Client: The target is the mRNA interferase YafQ from Gammaproteobacteria.

Target sequence: MLKIRYSSAFKKDLKPFQHDKSAISVINTVLKLLVTGKPLPREYKEHSLKGNYIGYLECHGKPDLLLIYKRTEQEVFLYRVGSHAKLFKL

Starting binder sequence: NPRIKSLRFFLKNILFMFEMQGMMSKKEVDEGADALVRFFVKHGKTDDQAVDIGFDYLDAVMEEHERNQ

Here is the predicted structure of the unmutated complex.
Amino acid sequence: MLKIRYSSAFKKDLKPFQHDKSAISVINTVLKLLVTGKPLPREYKEHSLKGNYIGYLECHGKPDLLLIYKRTEQEVFLYRVGSHAKLFKL
Amino acid sequence: NPRIKSLRFFLKNILFMFEMQGMMSKKEVDEGADALVRFFVKHGKTDDQAVDIGFDYLDAVMEEHERNQ
């Protein structure tokens, strides 16, 4: 089971979801899968990011709920979570 | 109370990170979430304050765990 780490930005991104049980449940489901070190199921659409997020991966917890992270053989580093608008716009 | 139920659910899912890391049992996560909720309600904390304190607690536990490795 891979070690979990998270950024300060990830913590701030989570706060708006504190009353959104559906979002929190999906986020935990994705985290459980990520810590196995195995490829995510295809429905999560994991892919590499470019531009300001080069070196990071993205997946879709649900249509407008994205996780941005890095995976190594030892850990999952959780960087950001939120909507497309929040993560890729000002 | 729906607000209290939502806060407990969120805090439980924060503490779940400890369970995934083998630092807490399922029972300890459940008991910890209950204790945090009671503390925040007793001391009149807003939901945002409770969440901030929950993250500060998570950070402290993770830092202590790393120092003891």

Consultant: Every structure and every effect on binding here is computed, not measured.

Client: The first round changes binder Ile14 to Leu and Ala50 to Gln. What happens?

Consultant: Neither original residue has a steady contact with the target. Predicted affinity increases greatly, and both edits are carried forward. Gln50 hydrogen-bonds to target Gln18, while Leu14 makes no lasting contact. Elsewhere, binder Ser6 gains a hydrogen bond to target His19, and binder Glu66 a salt bridge with target Lys3. Glutamine's reach plausibly helps, though the paired edits share the credit.

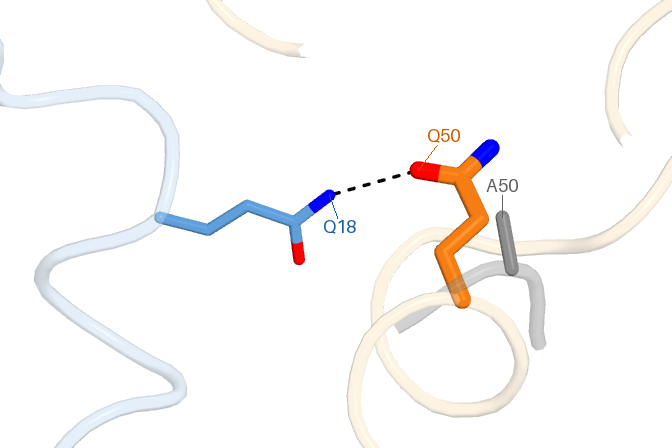
Binder Ala50 to Gln, with the old side chain in gray, the new one in orange and target Gln18 in blue. These views use one predicted model apiece and draw its polar contacts as dashes; the text goes by what most predictions agree on, which may be fewer bonds.

Client: What about binder Phe9 to Pro with Asp59 to Thr?

Consultant: Phe9 rests against target Lys21 and Ile24. Asp59 hydrogen-bonds to target Tyr6 and forms a salt bridge with target Lys11. The pair is predicted to be very harmful and is dropped. No reliable binding arrangement emerges. Proline may disrupt the first helix, and threonine lacks the charge for the salt bridge.

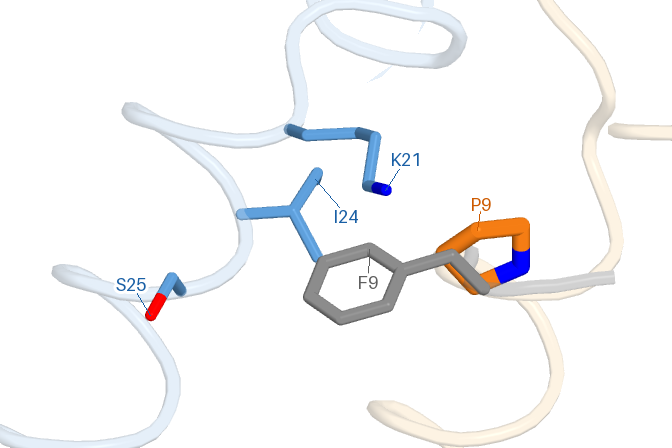
Binder Phe9 to Pro, superimposed on the earlier pose beside target Lys21, Ile24 and Ser25.

Client: And binder Phe16 to Ser with His65 to Phe?

Consultant: Phe16 lies against target Asn28 and Lys32, while His65 has no regular target partner. Predicted affinity increases, making this the best design so far. Ser16 hydrogen-bonds to target Asn28, and Phe65 remains outside the interface. A small polar residue may suit these polar neighbours better than a ring, but its effect is not isolated.

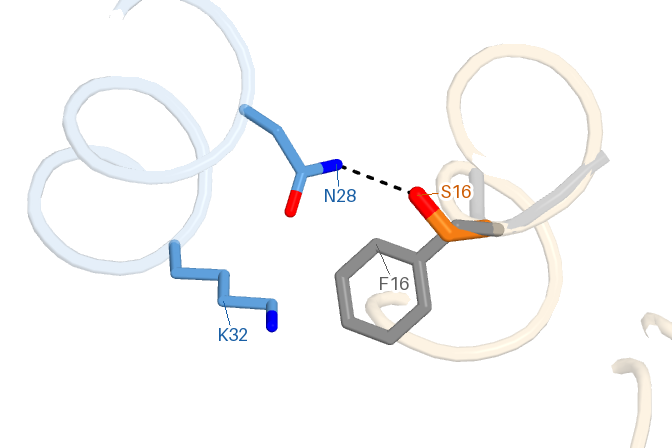
Binder Phe16 to Ser near target Asn28 and Lys32.

Client: How does binder Arg38 to Lys fare?

Consultant: Arg38, in the second helix, makes no steady target contact. The edit is predicted to be harmless, but offers no gain and is not kept. Lysine also stays clear of the target and preserves the charge, which probably explains the indifference.

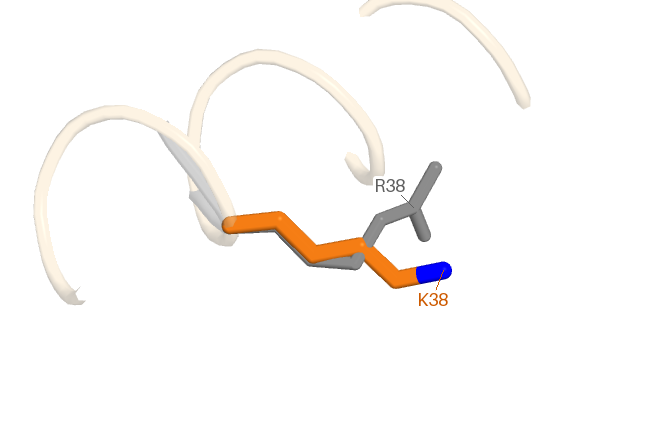
Binder Arg38 to Lys, with no target residue near enough to show.

Client: Suppose the binder takes Phe10 to Leu and Asp47 to Asn?

Consultant: Binder Phe10 nestles against target Leu14, Gln18 and Ile24. Asp47 touches target Gln18 and hydrogen-bonds to target His19. Predicted affinity decreases sharply, so neither edit stays. Leu10 loses target Gln18, although Asn47 keeps the hydrogen bond. Binder Ser6, Phe9 and Asn13 also lose contacts, suggesting that the smaller leucine seats the first helix less well. Removing aspartate's charge may contribute.

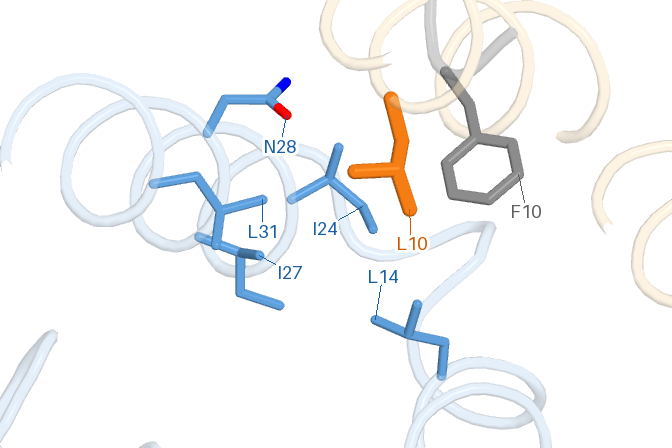
Binder Phe10 to Leu near target Leu14 and Ile24, with the old binder superimposed on the new pose.

Client: What follows from binder Leu7 to Ile and Phe9 to Gln?

Consultant: Leu7 only grazes target Gln18 and His19, whereas Phe9 covers target Lys21, Ile24 and Ser25. This round is predicted to be harmful and is set aside. Ile7 meets target His19, but Gln9 holds no steady contact. Losing the ring's broad packing surface likely outweighs that gain.

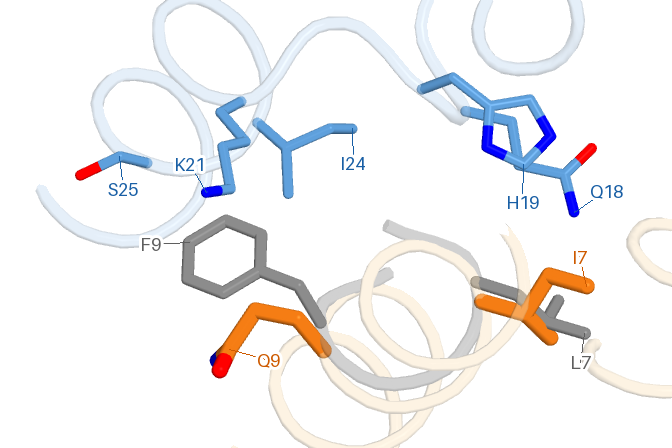
Binder Leu7 to Ile and Phe9 to Gln, with target Gln18, His19, Lys21, Ile24 and Ser25.

Client: How about binder Phe55 to Tyr with Asp59 to Leu?

Consultant: Phe55 sits among target Tyr6, Phe10, Lys11 and Leu14, and Asp59 bonds with that same tyrosine and lysine. A large decrease in predicted affinity rules the pair out. The binder's placement becomes uncertain. Leucine cannot replace aspartate's polar bonds, and tyrosine's hydroxyl may fit poorly in a largely nonpolar patch.

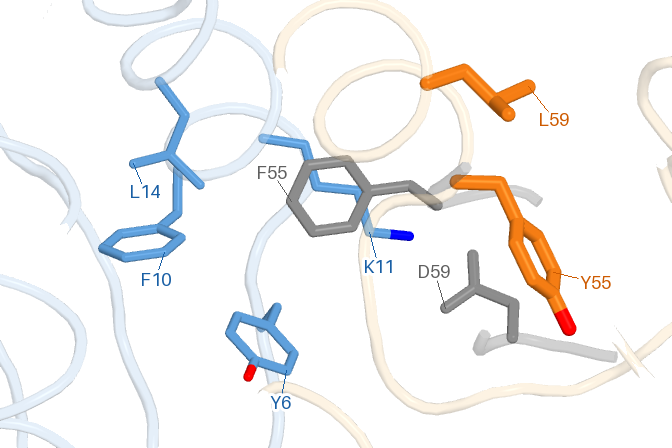
Binder Phe55 to Tyr and Asp59 to Leu, with target Tyr6, Phe10, Lys11 and Leu14.

Client: What does binder Phe18 to Ala do?

Consultant: Phe18 is in the first helix, without a lasting target contact. The edit is predicted to be very helpful and joins the best design so far. Ala18 has no steady partner either, so the contacts do not explain the gain. Alanine may favor the helix or let the binder's own helices fit together better.

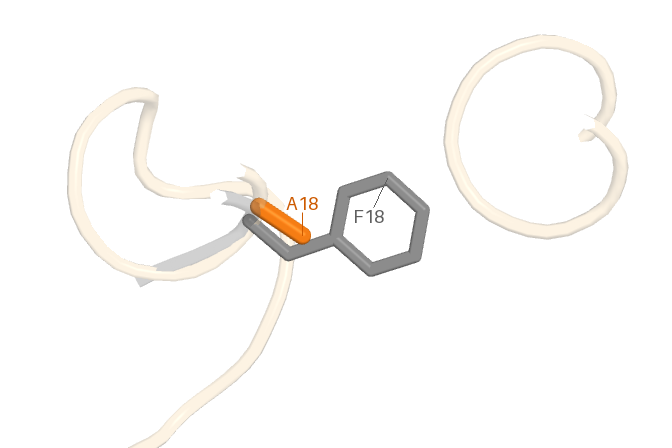
Binder Phe18 to Ala, with no target residue close enough to appear.

Client: And binder Asn13 to Lys together with Asp59 to Ile?

Consultant: Asn13 touches target Ile24 and hydrogen-bonds to target Asn28, while Asp59 holds target Tyr6 and Lys11. Predicted affinity decreases greatly, and both edits are discarded. The binder shifts, Lys13 finds no stable partner, and Ile59 merely brushes target Leu14. Losing polar anchors on both contacting helices is a likely cause.

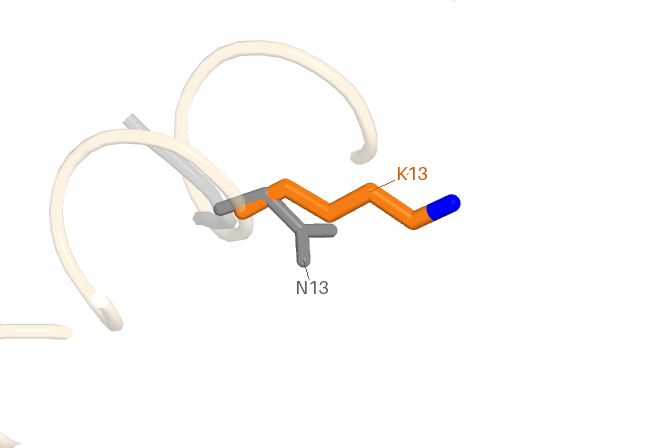
Binder Asn13 to Lys, with the old binder overlaid on the new pose and no target residue within drawing range.

Client: What comes of binder Asp47 to Ala and Gln50 to Asn?

Consultant: Asp47 hydrogen-bonds to target His19, and Gln50 to target Gln18. The combination is predicted to be harmful and is not adopted. Ala47 scarcely reaches those residues, and Asn50 has no steady contact. Both side chains seem too short to keep a hold there, and alanine's cannot hydrogen-bond.

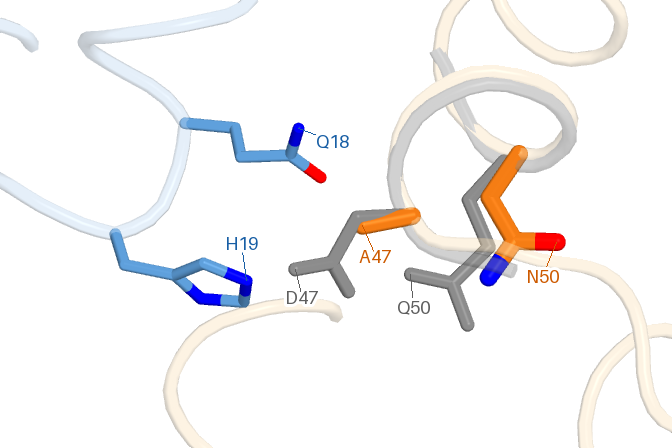
Binder Asp47 to Ala and Gln50 to Asn beside target Gln18 and His19.

Client: How do binder Phe9 to Tyr and Phe10 to Arg perform?

Consultant: Both rings meet target Ile24, with the first also on target Lys21 and Ser25 and the second on target Leu14 and Gln18. Predicted affinity decreases steeply, so the phenylalanines stay. In a shifted pose, Tyr9 keeps only target Lys21, while Arg10 hydrogen-bonds to target His19 and the backbone of Gln18. Those bonds apparently cannot make up for the lost nonpolar packing.

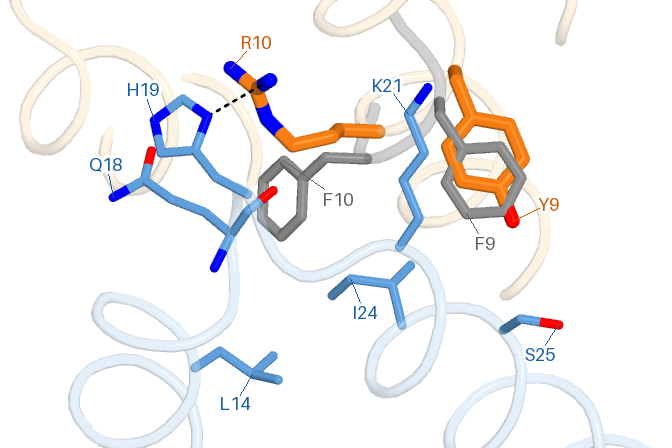
Binder Phe9 to Tyr and Phe10 to Arg, with target Leu14, Gln18, His19, Lys21 and Ile24.

Client: What about binder Asn13 to Thr with Met17 to Ile?

Consultant: Asn13 contacts target Ile24 and Asn28, and Met17 contacts target Ile4, Tyr6 and Leu31. Predicted affinity is about the same, and the best design so far stands. Thr13 keeps the packing without the hydrogen bond, and Ile17 retains target Ile4 and Leu31. Preserving most of the fit may be enough here.

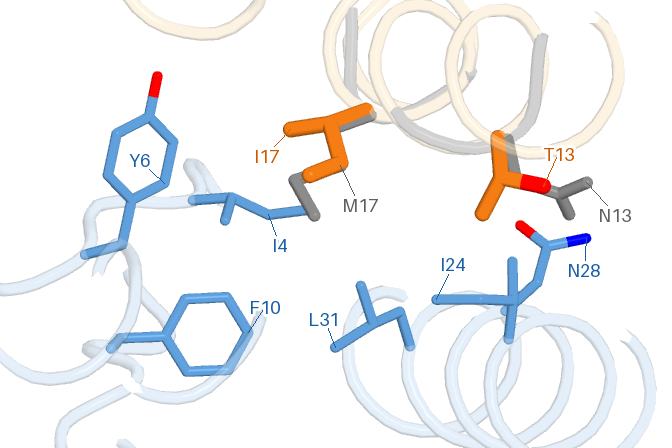
Binder Asn13 to Thr and Met17 to Ile, with target Ile4, Tyr6, Ile24, Asn28 and Leu31.

Client: And binder Lys5 to Glu with Gly44 to Lys?

Consultant: Neither Lys5, in the first helix, nor Gly44, in a loop, steadily engages the target. The edits are predicted to be harmless but are not retained. Glu5 just skims target Lys21 and Lys44 has no partner, so the new charges probably find little to act on.

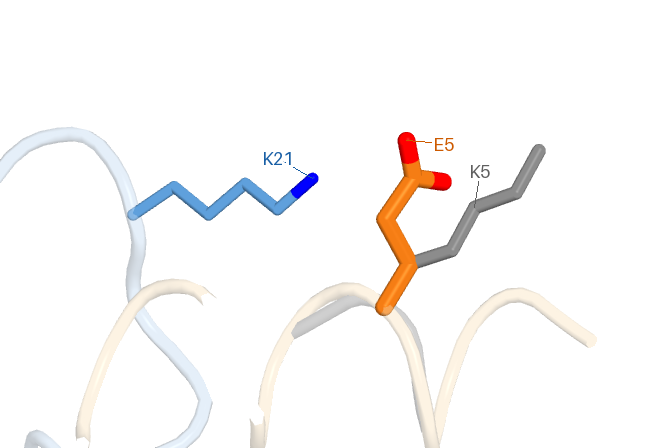
Binder Lys5 to Glu near target Lys21.

Client: What does binder Phe9 to Tyr do alone?

Consultant: Phe9 leans on target Lys21, Ile24 and Ser25. Predicted affinity hardly moves, and phenylalanine stays. Tyr9 still covers target Lys21 and Ile24, so either ring seems to serve. This points to binder Arg10, alone or in combination, as the trouble in the earlier pair.

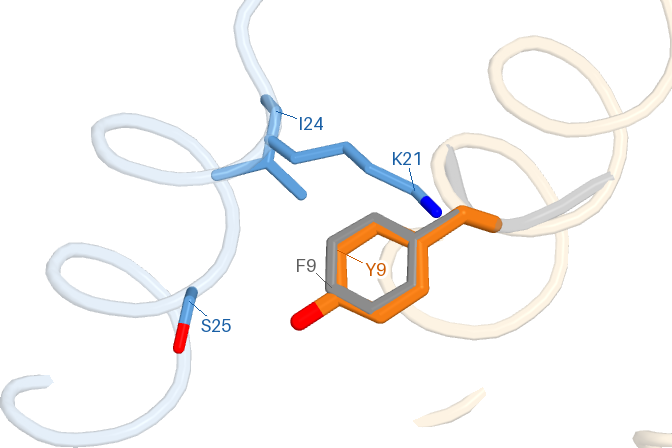
Binder Phe9 to Tyr beside target Lys21, Ile24 and Ser25.

Client: How about binder Arg38 to Glu?

Consultant: Arg38 still lies outside the interface. Reversing its charge is predicted to be harmless, leaving the best design so far unchanged. Glu38 makes no steady contact either, and together with the lysine variant it suggests that charge matters little here.

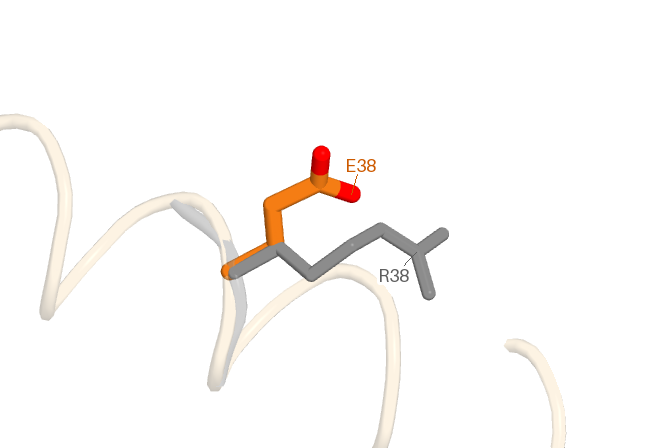
Binder Arg38 to Glu, with no target residue near enough to draw.

Client: What happens with binder Met20 to Tyr and Asp47 to Ser?

Consultant: Met20 presses against target Leu31 and Lys32, and Asp47 engages target Gln18 and His19. Predicted affinity stays roughly level, and neither edit is taken up. Tyr20 reaches target Met1, Lys32 and Val35, while Ser47 has only faint contact. New hydrogen bonds from binder Arg3 to target His19 and binder Ser16 to target Lys32 may offset the loss.

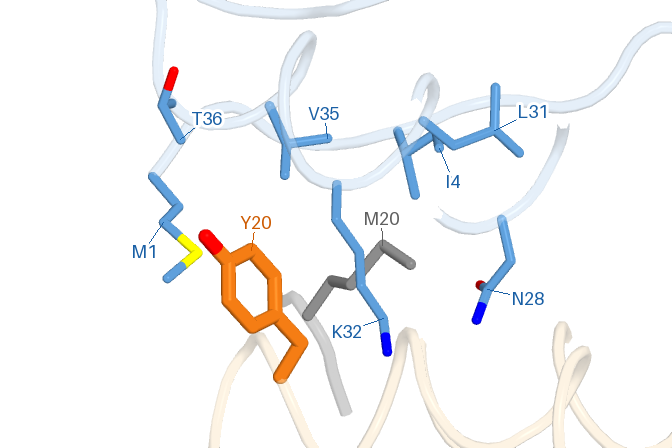
Binder Met20 to Tyr, with target Met1, Leu31, Lys32 and Val35.

Client: And binder Asn13 to Tyr with Met62 to Thr?

Consultant: Asn13 lies on target Ile24 and hydrogen-bonds to target Asn28, while Met62 touches target Tyr6. Predicted affinity decreases, and the pair is left behind. Tyr13 contacts target Ile24, Ile27 and Asn28 without that bond, and Thr62 loses target Tyr6. Since the variant with binder Thr13 tolerates losing the bond, tyrosine's bulk or the missing methionine contact is the likelier cause.

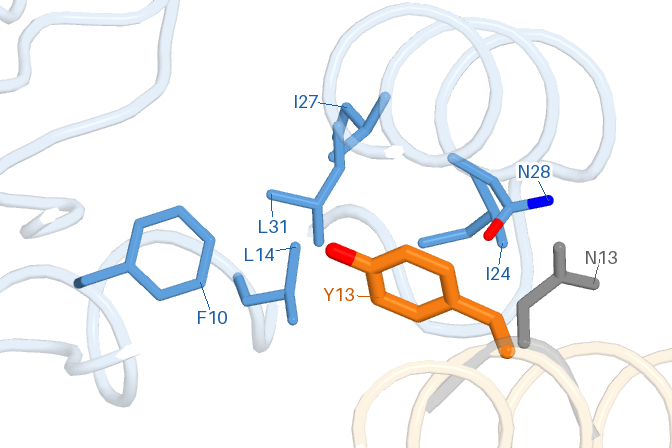
Binder Asn13 to Tyr near target Ile24, Ile27 and Asn28.

Client: What of binder Arg3 to Glu with Asp59 to Pro?

Consultant: Arg3 rests on target His19, and Asp59 bonds with target Tyr6 and Lys11. This round is predicted to be very harmful and is rejected. Glu3 hardly meets the histidine, Pro59 has no steady contact, and binder Phe55 loses target Phe10. Proline removes the polar bonds and may distort the third helix, though Glu3 could share the blame.

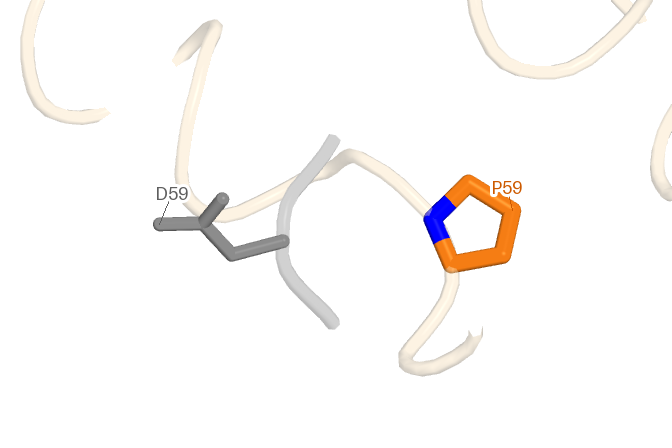
Binder Asp59 to Pro, with the old binder aligned to the new pose and no target residue close enough to show.

Client: Which design is best overall?

Consultant: It combines binder Ile14 to Leu, Phe16 to Ser, Phe18 to Ala, Ala50 to Gln and His65 to Phe. Its predicted affinity is far above that of the start, and its interface is modelled with confidence.

Its sequence is: NPRIKSLRFFLKNLLSMAEMQGMMSKKEVDEGADALVRFFVKHGKTDDQQVDIGFDYLDAVMEEFERNQ

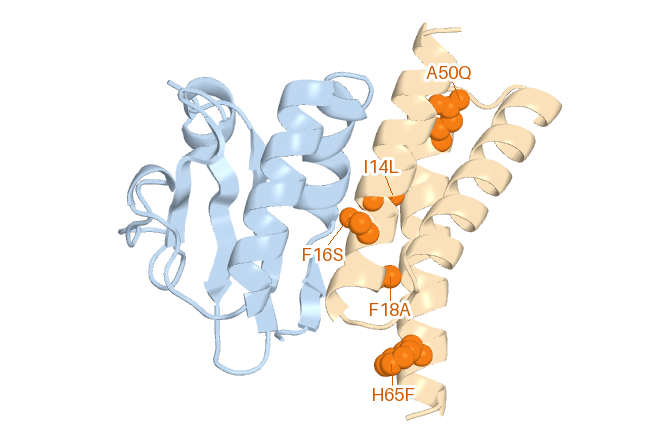
The whole final complex, with the target in pale blue, the binder in pale orange and side chains that differ from the start as orange spheres.

Client: So what does this target want from a binder?

Consultant: The predictions favor nonpolar packing flanked by polar bonds, supplied by the binder's first and third helices. On the first, they favor an aromatic ring at position 9 and phenylalanine at 10, around target Ile24. A compact asparagine or threonine suits binder position 13, with binder Ser16 also facing target Asn28. Binder positions 17 and 20 accept more than one hydrophobic side chain near target Leu31 and Lys32. Alanine is preferred to phenylalanine at binder position 18, despite making no steady contact.

On the third helix, the favored design sets Asp47 and Gln50 against target His19 and Gln18, and Phe55, Asp59 and Met62 around target Tyr6, with Asp59 also pairing with target Lys11. Every variant replacing binder Asp59 is predicted to bind much more weakly, although each carries another edit too. The predictions argue against losing that aspartate, putting proline in the contacting helices, removing the rings at binder positions 9 and 10, or shortening both 47 and 50.